Target, an XRE family transcriptional regulator from Rhodanobacteraceae: MKKPGRPPAPCDDEAARMQARATAALRESKLKKKALAEHIGRSPGAVGAALSAQPARNSDTLRDIFNYFFPPPEAVLTKHARDLALRAPETAVLLSAVFRDMADLLSGQEVLKPGTRGK

Starting binder, a 120-residue nanobody numbered sequentially along its chain: EVQLVESGGGLVQAGGSLRLSCAASGFTIIGAAMYWYRQAPGKEREWVAAIYYQGITNYADSVKGRFTISRDNSKNTVYLQMNSLKPEDTAVYYCNVFRRGYGGGASDYWGQGTQVTVSS

A model of the two together, with the target as the first chain:
Amino acid sequence: MKKPGRPPAPCDDEAARMQARATAALRESKLKKKALAEHIGRSPGAVGAALSAQPARNSDTLRDIFNYFFPPPEAVLTKHARDLALRAPETAVLLSAVFRDMADLLSGQEVLKPGTRGK
Amino acid sequence: EVQLVESGGGLVQAGGSLRLSCAASGFTIIGAAMYWYRQAPGKEREWVAAIYYQGITNYADSVKGRFTISRDNSKNTVYLQMNSLKPEDTAVYYCNVFRRGYGGGASDYWGQGTQVTVSS
């Protein structure tokens, strides 16, 4: 049996899809490359290189561009939770307590069913 | 289940206005990129407007200055305000969302469309 080779090109295929979508979003938004670079903390040259690389590569810069236009749900939740804490700290504390109580309830259910997920 | 339901289409005279709505259910529009497309009879579907997470908007040249895309997160709804309507704006208008899931996937979802007819 042969040893496993490099991971299959799915990493490259994913990078190509990400690059195409990010390029389209930049074009459709008509945001200037310099402005995008400033928003994500990169140089305009790095942005250009990430969007033009052939083959496409899943670089940190490409990921930053993609996440700027299409943030993952976790990042969206974190930002809005942070904004809530600044804007309405008492409400943020109440919601934190609600989420903690729900998490404790679910953990109690998992404890009562041995062999399922534990803490 | 994700659903997008467009509404607000109808018959309007040239120069008139309409506001289209796209109500989303099964996900929050917060964080999603939202789009309007249209398709006239016998033509390919064409992009009309986009709104991104940061609030950046843009429009096809043919509608710029007349149409405005906006979102109301509290109603989970995106809008297209259409002013100074022309007969060439006659089309079925589709709402489209691009969203990322917690599992790392990303998907495009489409509404079923709403008819806009602009008479001369």
């Amino acid at each position: 049996m042969k040893k496993p080779g490099r991971p299959p090109a799915p990493c490259d295929d994913e990078a190509a899809r990400m690059q195409a979508r990010a390029t389209a979003a930049l074009r459709e938004s008509k945001l200037k490359k310099k402005a995008l670079a400033e928003h994500i903390g990169r140089s305009p040259g790095a942005v250009g290189a990430a969007l033009s690389a052939q083959p496409a590569r899943n670089s940190d810069t490409l990921r930053d561009i993609f996440n700027y236009f299409f943030p993952p749900p976790e990042a969206v939740l974190t930002k809005h939770a942070r904004d809530l804490a600044l804007r309405a700290p008492e409400t943020a504390v109440l919601l934190s307590a609600v989420f903690r109580d729900m998490a404790d309830l679910l953990s109690g259910q998992e404890v009562l069913k041995p062999g399922t997920r534990g803490k | 289940e994700v659903q997008l339901v467009e509404s607000g289409g109808g018959l309007v005279q040239a120069g008139g206005s309409l506001r289209l709505s796209c109500a989303a259910s099964g996900f929050t529009i917060i964080g999603a990129a939202m789009y309007w497309y249209r398709q006239a009879p016998g033509k390919e579907r064409e992009w009309v407007a986009a709104i991104y997470y940061q609030g950046i908007t843009n429009y096809a040249d043919s509608v710029k200055g007349r149409f405005t895309i906006s979102r109301d997160n509290s109603k989970n709804t995106v809008y297209l305000q259409m002013n100074s309507l022309k007969p060439e704006d006659t089309a079925v208008y589709y709402c489209n969302v691009f969203r990322r899931g917690y599992g790392g996937g990303a998907s495009d979802y489409w509404g079923q469309g709403t008819q806009v007819t602009v008479s001369s």

The site on the target is mostly helical. One part runs from Arg21 through Glu28 and Ser29 into a loop at Lys30. The other runs from Phe66, Asn67, Tyr68 and Phe69, through a loop at Phe70 and the prolines after it, to His80. The nanobody meets this surface mainly with CDR2 and CDR3. All structures and outcomes here come from a structural model, so they are likely but untested predictions. Each step makes one substitution in the current lead, the best design so far, and is compared with it.

Step 1. What happens with phenylalanine in place of Arg100, in the binder's CDR3?

Prediction: The variant underperforms badly in silico and has no reliable bound pose. Arg100 lies against the target's Phe66, Phe70 and Pro72 while hydrogen bonding to Asn67 and the Phe70 backbone. A phenyl ring offers nonpolar surface but cannot make those bonds, which may explain the drop. Arginine stays.

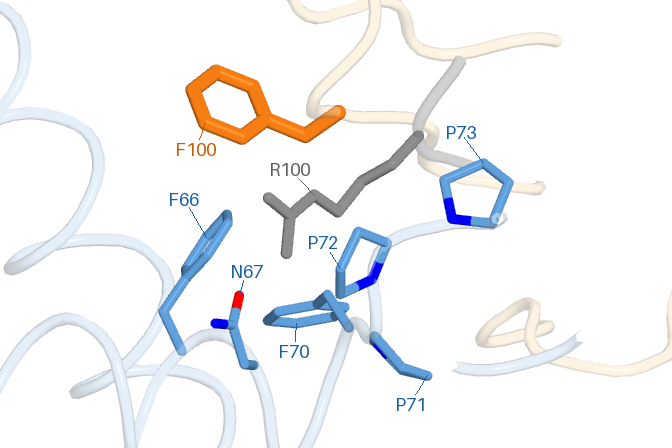
Phenylalanine in place of Arg100, laid onto the earlier pose near target Phe66, Asn67, Phe70 and Pro72, with the old side chain gray, the new one orange and target residues blue. The close-ups each come from a single predicted structure, whose polar contacts are dashed; the text follows the consensus of the predictions, so the two can differ.

Step 2. How does leucine in place of Phe98, also in CDR3, compare?

Prediction: It scores about level with the current lead, which keeps Phe98. Leucine rests on the same target residues, Arg21, Phe66 and Phe70, so hydrophobic bulk seems sufficient here without an aromatic ring.

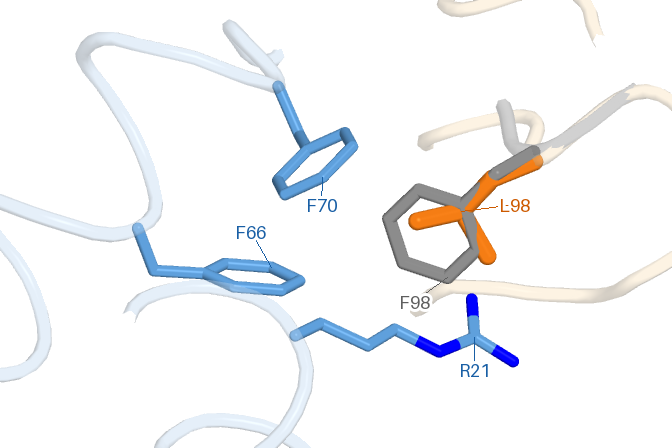
Leucine in place of Phe98 by target Arg21, Phe66 and Phe70, with the old binder laid onto the new pose.

Step 3. What does lysine in place of Asp108, late in CDR3, do?

Prediction: It is predicted to weaken binding greatly, and the model cannot place the binder with confidence. Asp108 forms a salt bridge with the target's Arg21. Lysine would put one positive charge beside another, probably turning attraction into repulsion. Aspartate is retained.

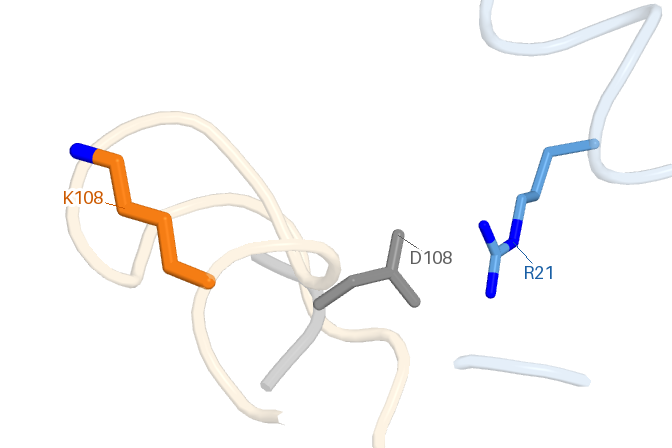
Lysine in place of Asp108, laid onto the earlier pose beside target Arg21.

Step 4. How does the binder fare with phenylalanine in place of Gly101, in CDR3?

Prediction: This variant outperforms the current lead in silico and replaces it. Glycine and phenylalanine both only graze the target's Pro73, so the contacts do not explain the gain. Restricting a flexible glycine might steady the loop, but that is conjecture.

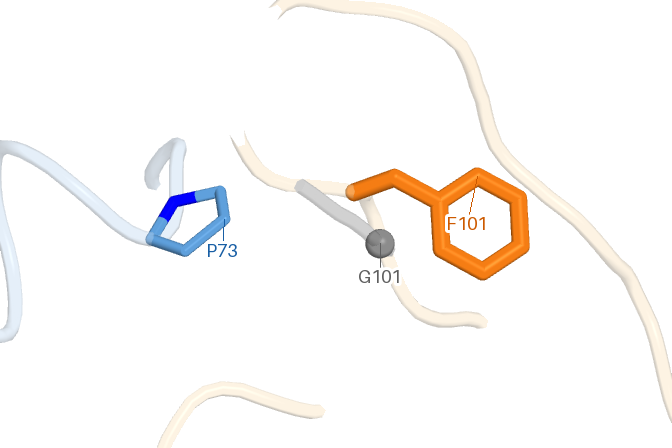
Phenylalanine in place of Gly101, near target Pro73.

Step 5. What about isoleucine in place of Gly103, further along that loop?

Prediction: The substitution is computed to be unfavorable and is dropped. In the current lead, the Gly103 backbone hydrogen bonds to the target's Glu74, whereas isoleucine keeps no lasting contact. A branched side chain may prevent the backbone shape that this bond requires.

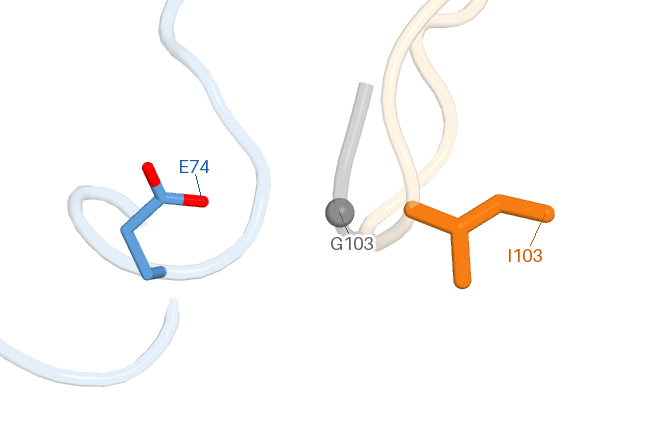
Isoleucine in place of Gly103, near target Glu74.

Step 6. What follows from arginine in place of Tyr52, in the binder's CDR2?

Prediction: The variant is expected to be a much weaker binder, with no dependable pose. The tyrosine ring sits against the target's Ala25, Phe69 and Phe70, a nonpolar patch where a charged group would probably be costly to bury. The current lead stands.

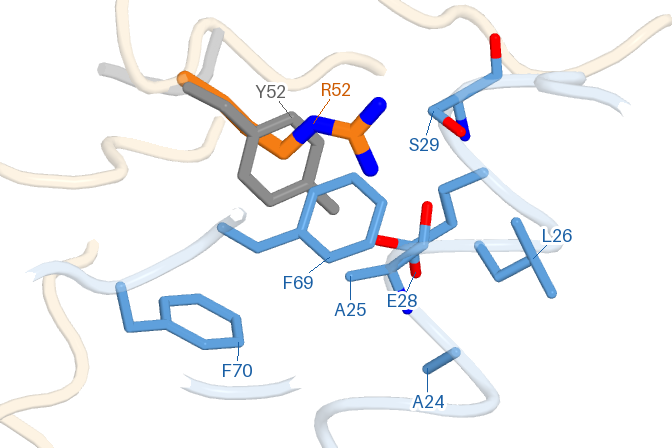
Arginine in place of Tyr52, laid onto the earlier pose by target Ala25, Phe69 and Phe70.

Step 7. How does glutamate in place of Asn58, in CDR2, perform?

Prediction: It scores far below the current lead and is discarded. Asn58 touches the target's Glu28 and hydrogen bonds to its backbone. Glutamate lies against Glu28 and Ser29 but loses that bond. It cannot donate hydrogen bonds as the amide can, and its negative charge near Glu28 may add to the cost.

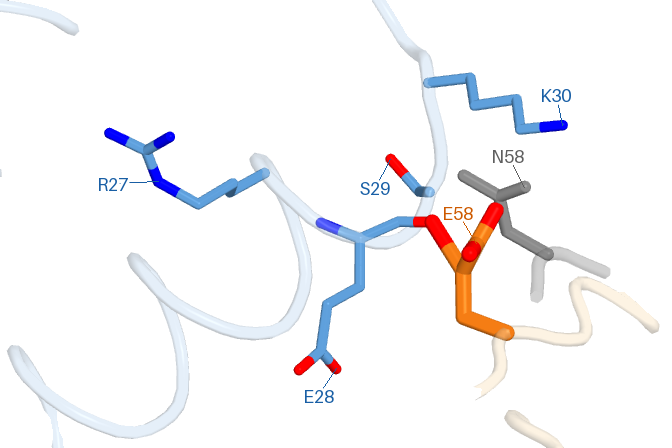
Glutamate in place of Asn58, beside target Arg27, Glu28, Ser29 and Lys30.

Step 8. What is the effect of histidine in place of Ala50, at the start of CDR2?

Prediction: Binding is predicted to weaken, so alanine remains. Ala50 has no persistent target contact, while histidine reaches Glu28 and Ser29. In exchange, the binder's framework Trp47 and its Asn58 both stop packing against Glu28. The larger side chain seems to crowd out its neighbors.

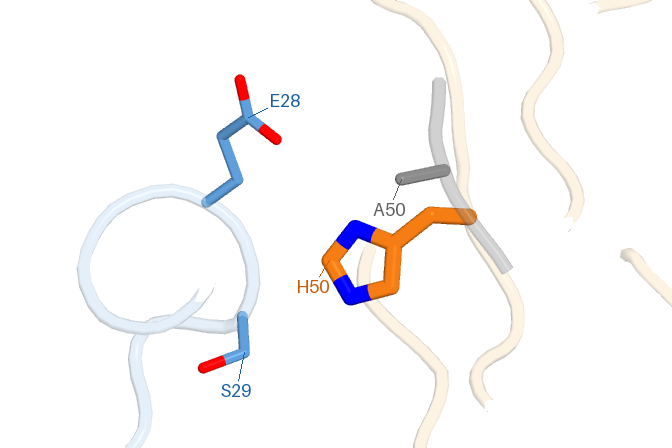
Histidine in place of Ala50, next to target Glu28 and Ser29.

Step 9. What happens with phenylalanine in place of Tyr52, in CDR2?

Prediction: The substitution is computed to be favorable, and Phe52 joins the current lead. The ring keeps its contacts with the target's Ala25, Phe69 and Phe70 and also rests against Glu28 and Ser29. Without the hydroxyl, it plausibly settles more snugly into this largely nonpolar spot.

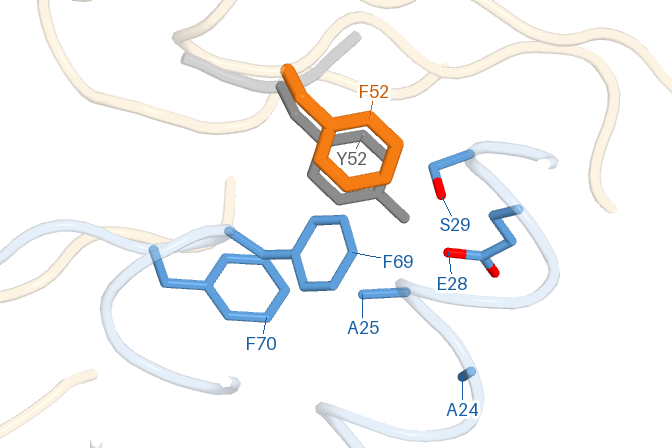
Phenylalanine in place of Tyr52, among target Ala25, Glu28, Ser29, Phe69 and Phe70.

Step 10. How does isoleucine in place of Arg100, in CDR3, compare?

Prediction: The variant falls far short in silico, and its position on the target is uncertain. Isoleucine is hydrophobic enough for the target's Phe66, Phe70 and Pro72, but it is short and cannot hydrogen bond to Asn67 or the Phe70 backbone. As in step 1, nonpolar surface alone appears inadequate, and arginine is kept.

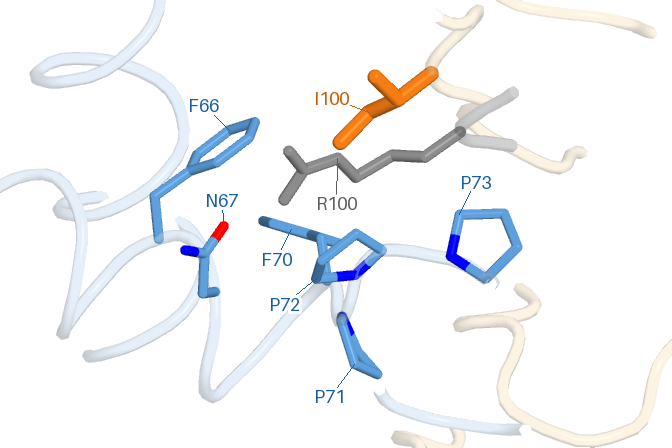
Isoleucine in place of Arg100, laid onto the earlier pose near target Phe66, Asn67, Phe70 and Pro72.

Step 11. What does tyrosine in place of Ile56, in CDR2, do?

Prediction: This design is expected to be a stronger binder and becomes the current lead. Isoleucine touches the target's Ser29 and Leu31. Tyrosine keeps those contacts, extends to pack against Tyr68, and hydrogen bonds to His39 and Tyr68. A long ring with a polar tip seems well matched to this mixed surface. Nearby, the binder's Asn58 shifts its hydrogen bond from the backbone of target Glu28 to that of Arg27.

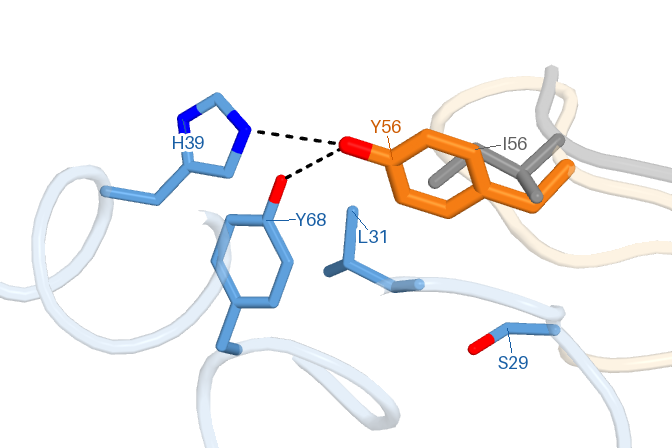
Tyrosine in place of Ile56, with target Ser29, Leu31, His39 and Tyr68.

Step 12. With Tyr56 present, what comes of arginine in place of Phe52?

Prediction: It is computed to be highly unfavorable, yielding no trustworthy pose, and Phe52 stays. The ring's fit against the target's Ala25, Glu28, Ser29, Phe69 and Phe70 is given up. Glu28 might look like a partner for arginine, but this result and step 6 suggest that the nonpolar surroundings matter more.

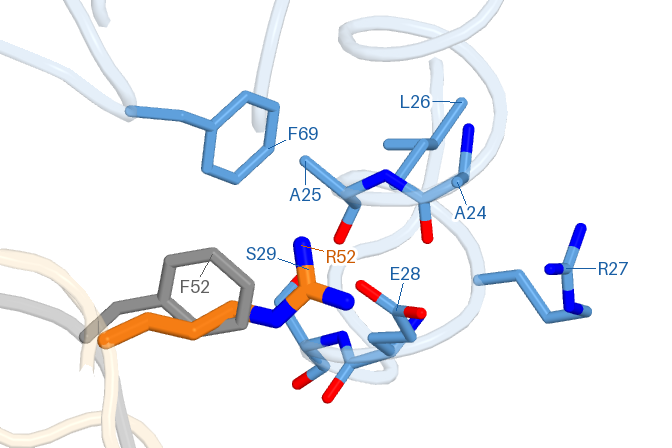
Arginine in place of Phe52, laid onto the earlier pose by target Ala25, Glu28, Ser29 and Phe69.

Step 13. How does leucine in place of Ala50, in CDR2, fare?

Prediction: Leucine scores below alanine and is not adopted. Ala50 now just brushes the target's Glu28. Leucine packs against that residue, but the binder's Asn58 loses its hydrogen bond to the Arg27 backbone. As with histidine, added bulk appears to disturb a more useful neighbor.

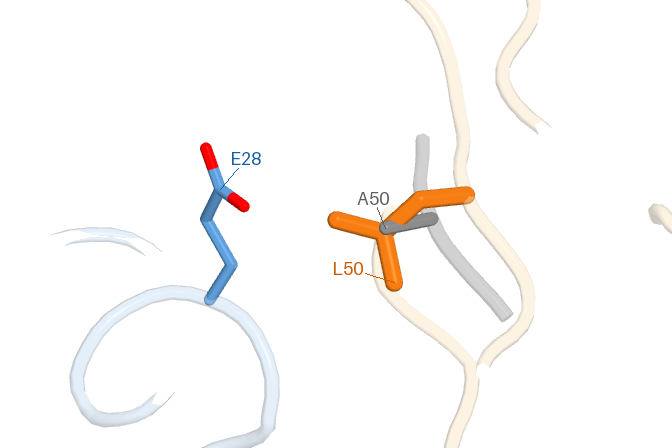
Leucine in place of Ala50, beside target Glu28.

Step 14. What about leucine in place of Asn58, in the same loop?

Prediction: A sharp weakening of binding is predicted, with no well-defined complex, so asparagine stays. Asn58 lies along the target's Glu28, Ser29 and Lys30 and hydrogen bonds to the Arg27 backbone. Leucine is similar in size but nonpolar, which points to the amide as the important feature.

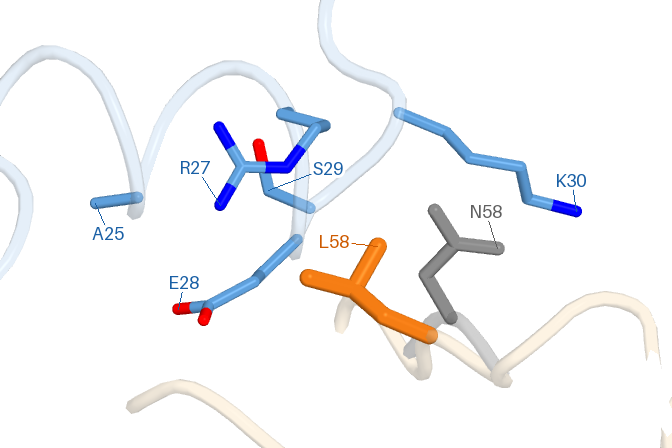
Leucine in place of Asn58, laid onto the earlier pose along target Arg27, Glu28, Ser29 and Lys30.

Step 15. What is the effect of threonine in place of Tyr56, in CDR2?

Prediction: The variant underperforms by a wide margin in silico, and Tyr56 is kept. Threonine makes only glancing contact with the target's Ser29, giving up the packing on Leu31 and Tyr68 and the hydrogen bonds to His39 and Tyr68. The binder's Asn58 also loses its bond to the Arg27 backbone. A hydroxyl seems of little use without the ring that carries it far enough.

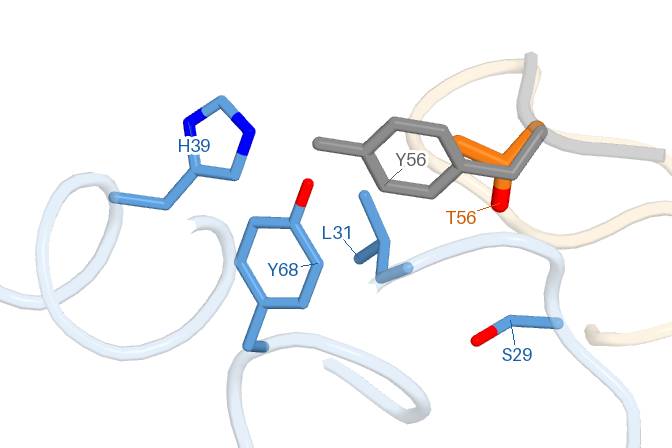
Threonine in place of Tyr56, near target Ser29, Leu31, His39 and Tyr68.

Step 16. What happens with glycine in place of Arg100, in CDR3?

Prediction: The result is expected to be a far weaker binder and is set aside. Arginine's packing and hydrogen bonds disappear, leaving a faint touch on the target's Phe66. Other contacts rearrange: the binder's Phe101 reaches target Met18 and Phe66, Tyr102 leaves Glu74, and Asn58 leaves Ser29 and moves its bond from the Arg27 backbone to that of Glu28. Arg100 may therefore help to position the whole interface.

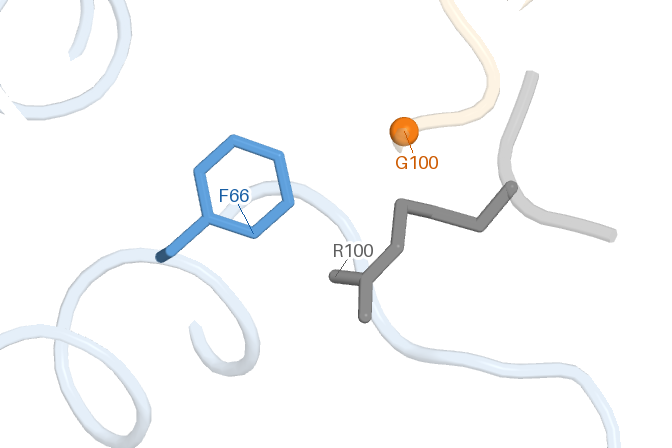
Glycine in place of Arg100 near target Phe66, with the old binder laid onto the new pose.

Step 17. With Phe52 and Tyr56 present, how does glutamate in place of Asn58 perform?

Prediction: It again scores far below the current lead, which is unchanged. Glutamate touches the target's Glu28 and Lys30 but loses Ser29 and the hydrogen bond to the Arg27 backbone. The nearby positive charge of Lys30 apparently does not compensate. Neither glutamate nor leucine can donate a side-chain hydrogen bond, a likely shared cause of their results.

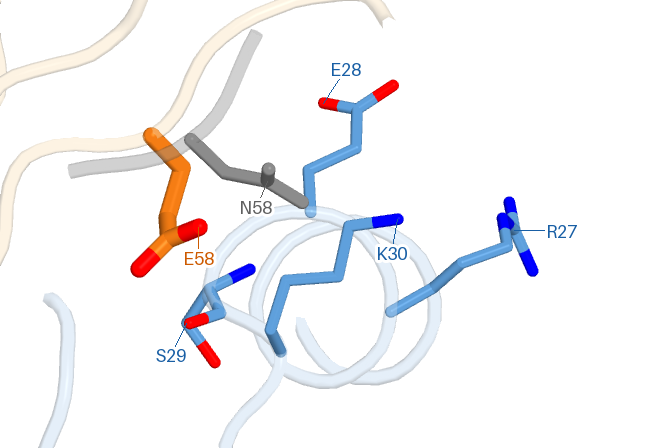
Glutamate in place of Asn58, alongside target Arg27, Glu28, Ser29 and Lys30.

Step 18. With Tyr56 present, what does tyrosine in place of Phe52 do?

Prediction: Restoring the hydroxyl is computed to be unfavorable, so Phe52 remains. Tyr52 hydrogen bonds to the target's Glu28 but loses Ser29. The binder's Tyr56 gains contact with Phe69 yet loses its bond to His39, while Asn58 leaves Ser29 and bonds to the Glu28 backbone instead of Arg27's. The added hydrogen bond seems not to repay these shifts, in agreement with step 9.

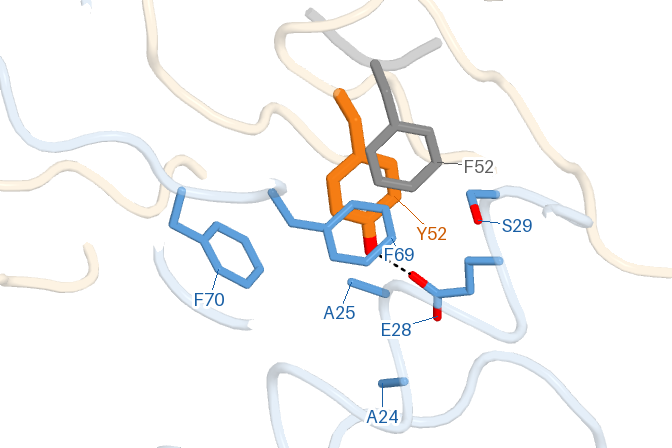
Tyrosine in place of Phe52, among target Ala25, Glu28, Ser29, Phe69 and Phe70.

The best design overall carries phenylalanine in place of Gly101, phenylalanine in place of Tyr52 and tyrosine in place of Ile56. It far outperforms the starting nanobody in silico, and its interface is modelled with confidence.

Final sequence: EVQLVESGGGLVQAGGSLRLSCAASGFTIIGAAMYWYRQAPGKEREWVAAIFYQGYTNYADSVKGRFTISRDNSKNTVYLQMNSLKPEDTAVYYCNVFRRFYGGGASDYWGQGTQVTVSS

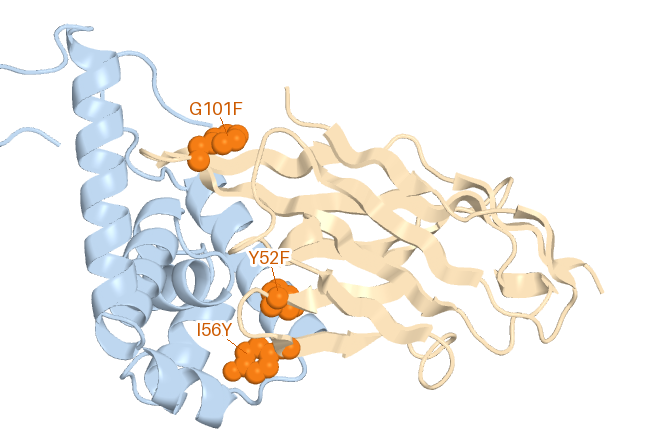
The whole final complex, with the target pale blue, the binder pale orange and the side chains that differ from the start as orange spheres.

For this target, the predictions favor a CDR2 with an unadorned aromatic ring at position 52, against the target's Ala25, Phe69 and Phe70. They favor tyrosine at 56, long enough to reach His39 and Tyr68, and asparagine at 58 to bond with the backbone around Arg27 and Glu28. A small residue at 50 appears to leave room for that arrangement.

In CDR3, they favor arginine at 100, which both packs on the target's Phe66, Phe70 and Pro72 and hydrogen bonds there, and aspartate at 108 opposite Arg21. Position 98 accepts phenylalanine or leucine, glycine suits 103, and phenylalanine is preferred to glycine at 101 for reasons the contacts leave open. The binder's Ala33, Trp47, Tyr53, Gln54 and Tyr102 also touch the target but are never varied, so their preferences are unknown.

The predictions argue most strongly against positive charge at binder positions 52 and 108, loss of the amide at 58, a short side chain at 56, and a nonpolar residue or glycine at 100. They also discourage bulk at 50 and 103 and a hydroxyl on the ring at 52, since a new contact or larger side chain can cost more than it adds when it displaces an existing interaction.